# Reading the interface between a minibinder and YbeY

The surface our binder covered was a stretch of β-sheet, bordered by helices and loops carrying charged side chains. It belonged to YbeY, an endoribonuclease from Pseudomonadota. Nothing here was measured; every structure and outcome was computed.

The target: MTRATNSAKLSCTVVVLDGQWRRSLPSVERLVRRAARAALVGARRRASYSLNVALADDKRVRILNARDRKKDKPTNVLSYPSGEKAFLGDIVLARQTVWREAREQKKAPADHLAHLVVHGTLHLLGYDHETSDEDAERMERLERRILAKLGIADPYLER

Our starting point, an 87-residue helical minibinder: LHHLRGKEILDFHIKNMRGGMSPETAKNELEAMGPIDEKAAHAARDMAFAKVEKAEAAKDKAKTKEYKSMYHKLVFIIRLAGAKPFD

Each trial changed the best binder so far, which we'll call the current lead.

## The sheet and its borders

Trial 1 combined Lys27→Ala, Glu31→Asp and His72→Tyr. Lys27 had touched target Leu17 and Asp57, Glu31 had paired with target Arg60, and His72 had met target Glu84 and Phe87. When these changes were introduced, the predicted complex was about as tight as before. The salt bridge to Asp57 disappeared, but the other contacts survived, perhaps explaining the tolerance. We kept the starting design.

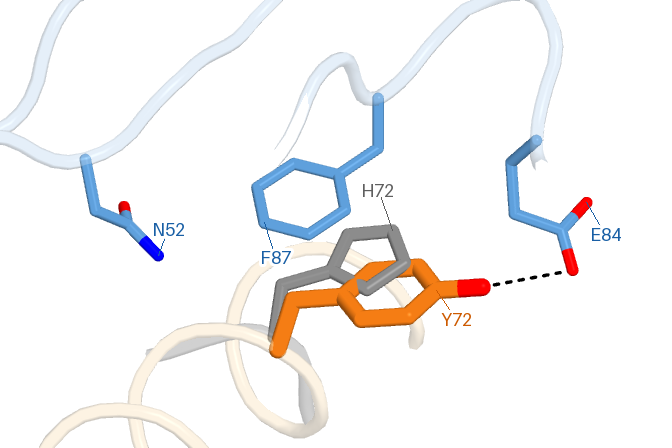
His72→Tyr, with the old side chain gray, the new one orange, and target Asn52, Glu84 and Phe87 blue. Dashes in these pictures mark polar contacts in a single prediction; the description keeps to bonds found in a majority of the models.

Trial 2 was Phe76→Val, in the binder's fourth helix. The ring had rested on target Val15, Asn52, Val53, Ala54 and Asp90. Compared with the current lead, this binder showed a large loss of predicted affinity. It could not be placed reliably; valine was probably too short to cover that patch.

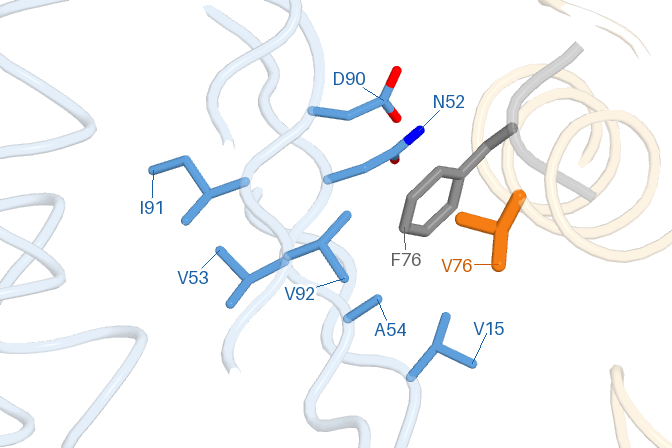
Phe76→Val beside target Val15, Asn52, Val53, Ala54 and Asp90.

Trial 3 made Gly82→Asp, in a binder loop whose backbone had hydrogen-bonded to target Arg67. With aspartate, predicted binding came out far weaker. That bond remained, but the binder shifted, losing packing against target Val16 and Glu84. The loop may have needed glycine's small size or backbone freedom.

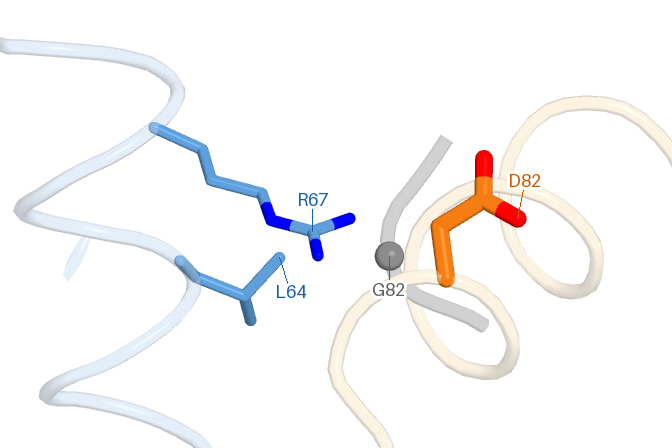
Gly82→Asp beside target Leu64 and Arg67.

Trial 4 was Arg79→Phe. The arginine had leaned on target Tyr80 and formed a salt bridge with target Asp90. What we got was a steep decline in modelled binding. The ring reached target Leu64, Arg67, Tyr80 and Val92, but wider packing apparently could not replace the charge pair.

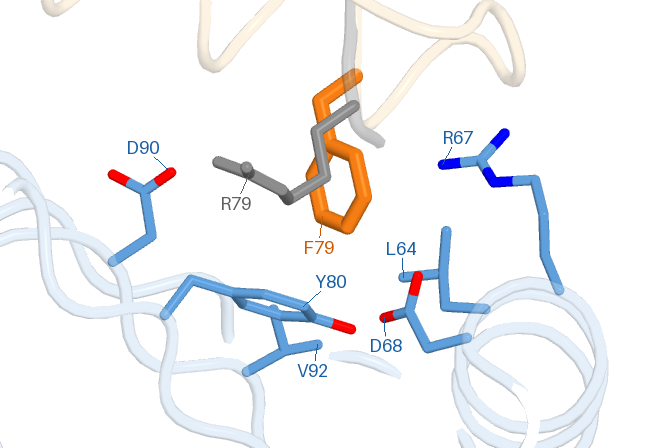
Arg79→Phe among target Leu64, Arg67, Tyr80, Asp90 and Val92.

## The binder's second and fourth helices

Trial 5 made Lys27→Phe, replacing the second-helix lysine that had touched target Leu17 and paired with target Asp57. When phenylalanine was introduced, the predicted complex was tighter. The ring lay against target Leu17 and Arg60, while binder Glu24 gained a salt bridge to target Arg22. A broad nonpolar face plausibly suited Leu17, although neighbouring contacts also rearranged. This became the current lead.

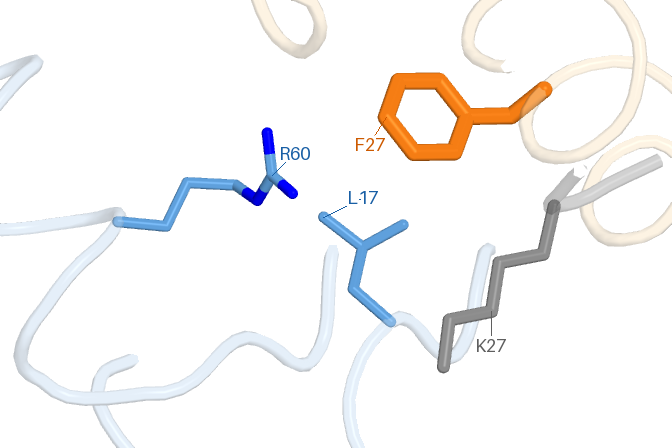
Lys27→Phe near target Leu17 and Arg60, with the old binder laid onto the new pose.

Trial 6 combined Phe76→Leu, Arg79→His and Leu80→Pro. Phe76 had covered the sheet, Arg79 had paired with target Asp90, and Leu80 had contacted target Leu17, Ala54 and Arg60. Against the current lead, this binder showed a severe loss of predicted affinity. No dependable binding arrangement emerged. Proline may have disrupted the helix, but its effect could not be separated from the others.

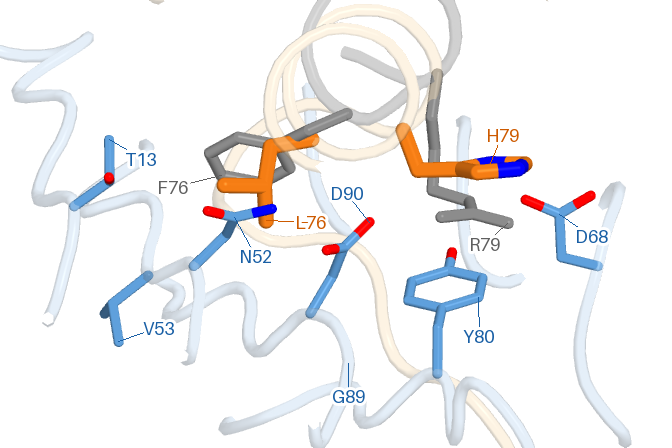
Phe76→Leu and Arg79→His near target Asn52, Tyr80 and Asp90, with the variant laid onto the earlier pose.

Trial 7 paired Arg5→Asn with Pro23→Val. Arg5 had lacked a lasting partner; Pro23 had touched target Thr13. With both changes, computed binding came out stronger. Val23 reached target Thr13 and Val15, and binder Glu24 gained a hydrogen bond to the backbone of target Val16, though binder Phe27 left target Arg60. Valine's nonpolar packing seemed the likelier cause, but it was never tested alone. Both changes were carried forward.

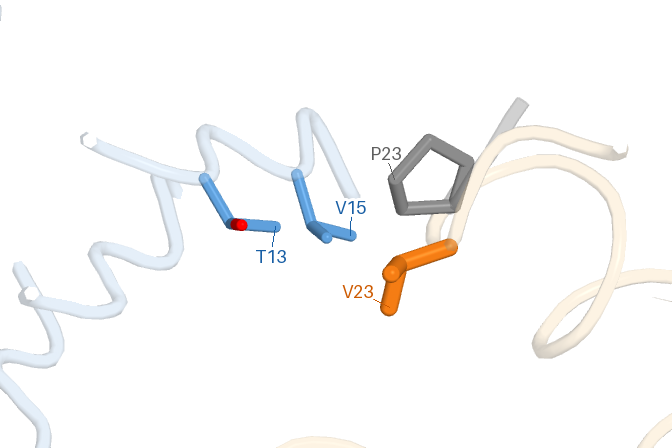
Pro23→Val beside target Thr13 and Val15.

Trial 8 was Glu24→His. The glutamate had contacted target Val15 and Val16 and paired with target Arg22, while sitting near the like charge of target Glu29. The result was a decline in predicted binding. Histidine kept the valine contacts but lost the salt bridge, suggesting that attraction to Arg22 had outweighed repulsion from Glu29.

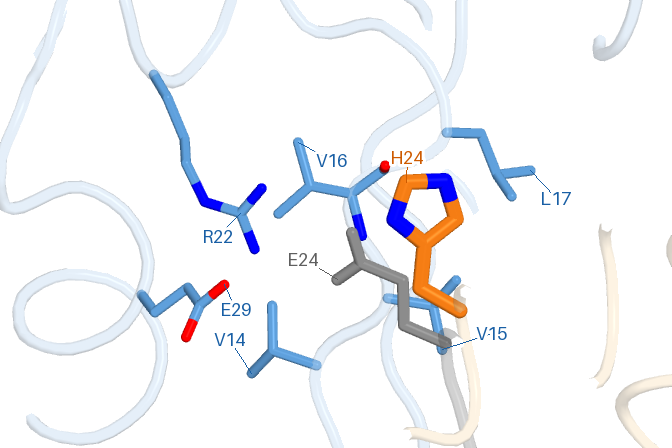
Glu24→His among target Val15, Val16, Arg22 and Glu29.

Trial 9 combined Phe27→Leu, His72→Leu and Arg79→Leu. Their target partners had been, respectively, Leu17; Glu84 and Phe87; and Tyr80 and Asp90. When the leucines were introduced, the modelled complex was much weaker. Most packing persisted, but the hydrogen bond to Glu84 and the salt bridge to Asp90 vanished. Trial 4 made that bridge a suspect, without clearing the other changes.

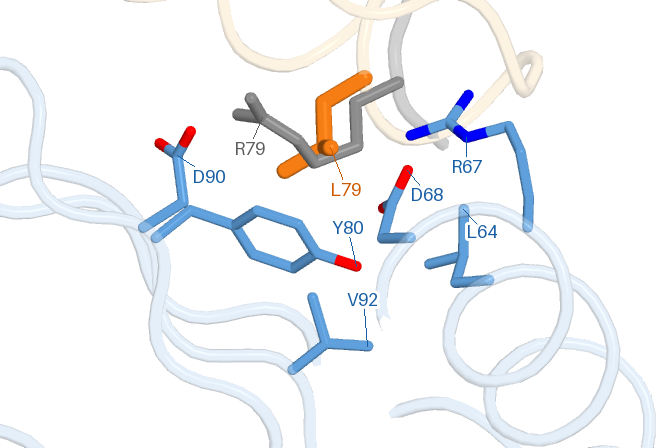
Arg79→Leu among target Leu64, Tyr80, Asp90 and Val92.

Trial 10 brought together Phe76→Val, Arg79→Asn and Gly82→Tyr, at positions that had engaged the target's central sheet, Asp90 and Arg67. Relative to the current lead, predicted affinity fell sharply. The binder's placement was too uncertain to read contacts from, though Phe76→Val had already been costly alone.

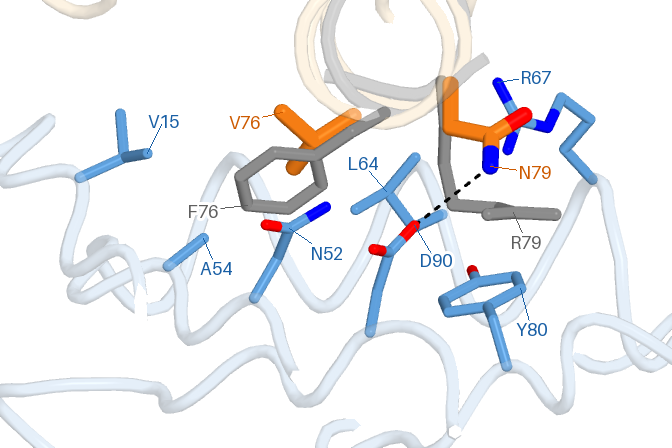
Phe76→Val and Arg79→Asn near target Val15, Ala54, Tyr80 and Asp90.

Trial 11 paired Glu24→Thr with His72→Arg. Glu24 had met target Val15, Val16 and Arg22; His72 had met target Glu84 and Phe87. With these changes, predicted binding came out weaker. Arg72 formed a salt bridge with Glu84, while Thr24 kept only the hydrogen bond to Val16. Losing Arg22 may again have mattered, although neither change was isolated.

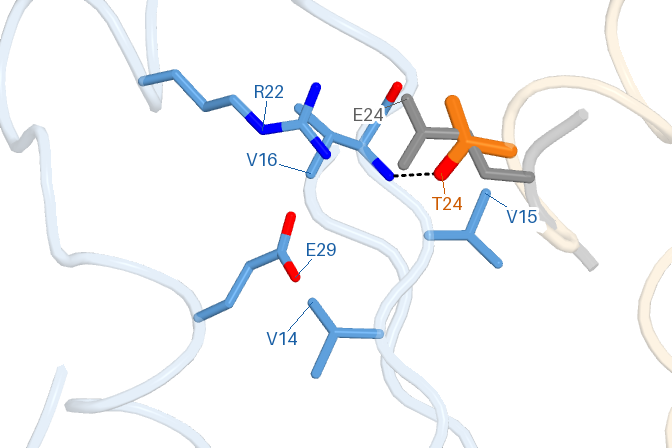
Glu24→Thr among target Val15, Val16, Arg22 and Glu29.

## The binder's loops

Trial 12 combined Asn16→Ser, Arg45→Lys and Ala83→Ile. Only Ala83 had held a consistent contact, a backbone hydrogen bond to target Arg67. What we got was an improvement in predicted binding. Ile83 merely grazed Arg67, Ser16 and Lys45 found no lasting partners, and binder Leu80 gained packing against target Val15. Those contacts did not clearly explain the gain. All three changes entered the current lead.

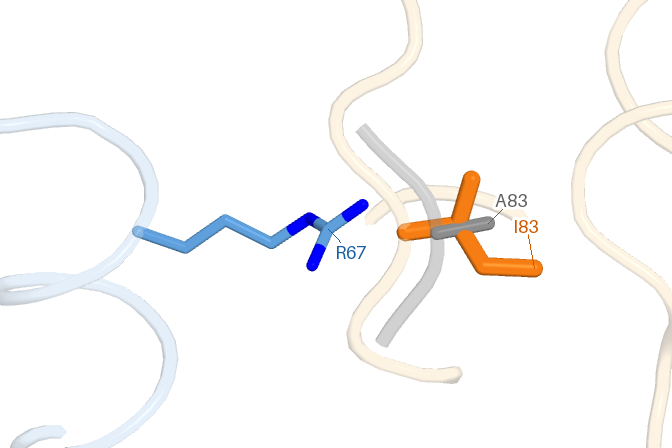
Ala83→Ile beside target Arg67.

Trial 13 made Ile36→Lys, at a loop position without persistent target contact. When lysine was introduced, the predicted complex was essentially no different in strength. Lysine found no partner either, which probably explained the result. Isoleucine stayed.

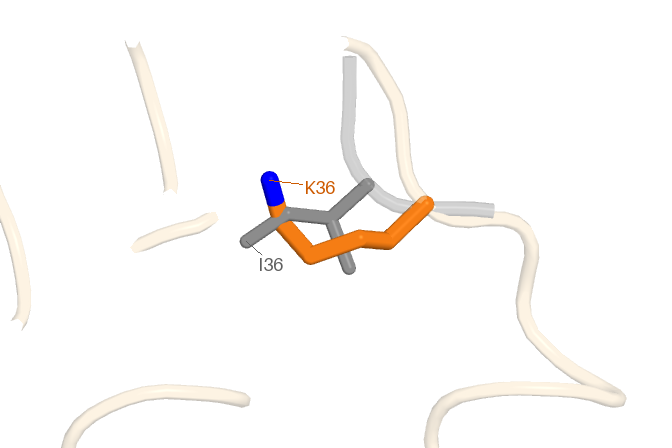
Ile36→Lys, with no target residue close enough to draw.

## Along the fourth helix

Trial 14 was Arg79→Pro, replacing the partner of target Tyr80 and Asp90. Compared with the current lead, this binder showed a large loss of expected affinity. Proline only brushed target Leu64, the binder shifted, and its Leu80 left target Val15 and Ala54. Helix distortion may have compounded the missing salt bridge, since proline cannot donate a backbone hydrogen bond.

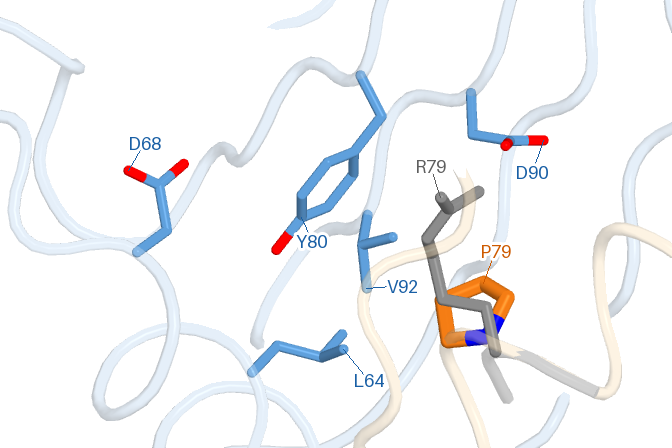
Arg79→Pro near target Leu64, Tyr80 and Asp90.

Trial 15 combined Leu4→Met, Lys54→Glu and His72→Asn. Only His72 had engaged the target consistently, at Glu84 and Phe87. With these changes, computed binding came out about equal, and the current lead stood. Asn72 kept Phe87 but released Glu84, suggesting that this hydrogen bond was dispensable.

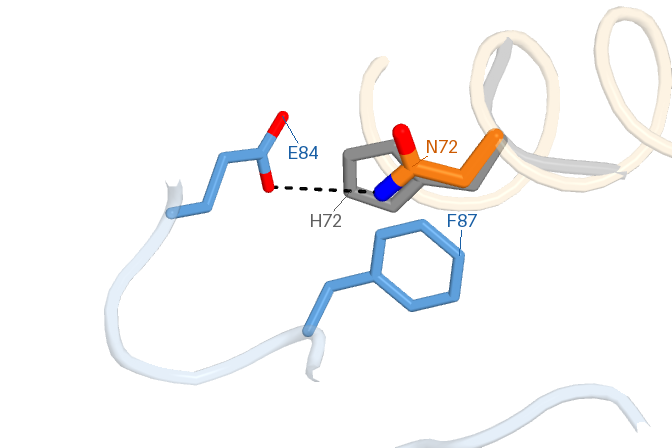
His72→Asn beside target Glu84 and Phe87.

Trial 16 paired Glu31→Ala with Leu80→Met. Glu31 had by then only skimmed target Arg60; Leu80 had nestled against target Val15, Leu17 and Ala54, its backbone bonded to Arg60. The result was no appreciable shift in predicted binding. Ala31 made no lasting contact, and methionine reproduced leucine's, as might be expected from a similarly sized nonpolar residue. Neither change was kept.

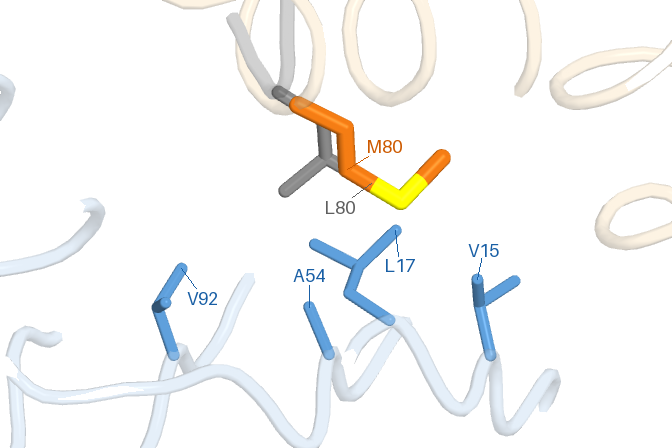
Leu80→Met among target Val15, Leu17, Ala54 and Val92.

## The whole interface

The best design came from trial 12 and was predicted to bind far better than the start. It carried Arg5→Asn, Asn16→Ser, Pro23→Val, Lys27→Phe, Arg45→Lys and Ala83→Ile.

Its sequence: LHHLNGKEILDFHIKSMRGGMSVETAFNELEAMGPIDEKAAHAAKDMAFAKVEKAEAAKDKAKTKEYKSMYHKLVFIIRLAGIKPFD

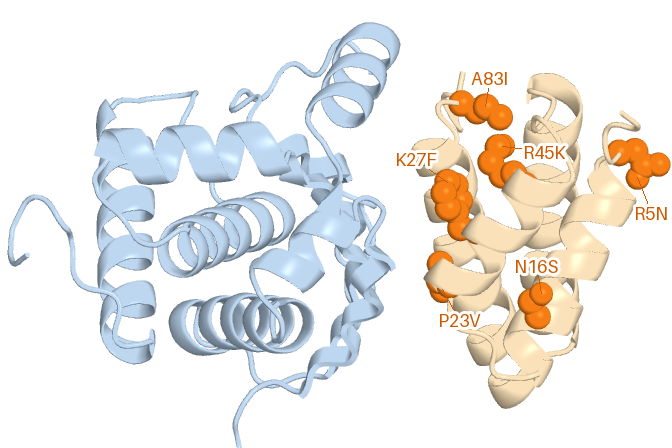
The final complex, with the target pale blue, the binder pale orange, and side chains differing from the start as orange spheres.

So what did YbeY want from a binder? On the fourth helix, the predictions favored an aromatic ring at 76 to cover the sheet and arginine at 79 to pair with target Asp90, with leucine or methionine at 80. On the second helix, they favored phenylalanine at 27 against target Leu17, glutamate at 24 facing target Arg22 and, less certainly, valine at 23. Binder positions 31 and 72 appeared more forgiving, though they were changed only in combinations.

The predictions argued against shrinking binder Phe76, replacing its Gly82, putting proline into the fourth helix, or giving up the salt bridges to target Asp90 and Arg22.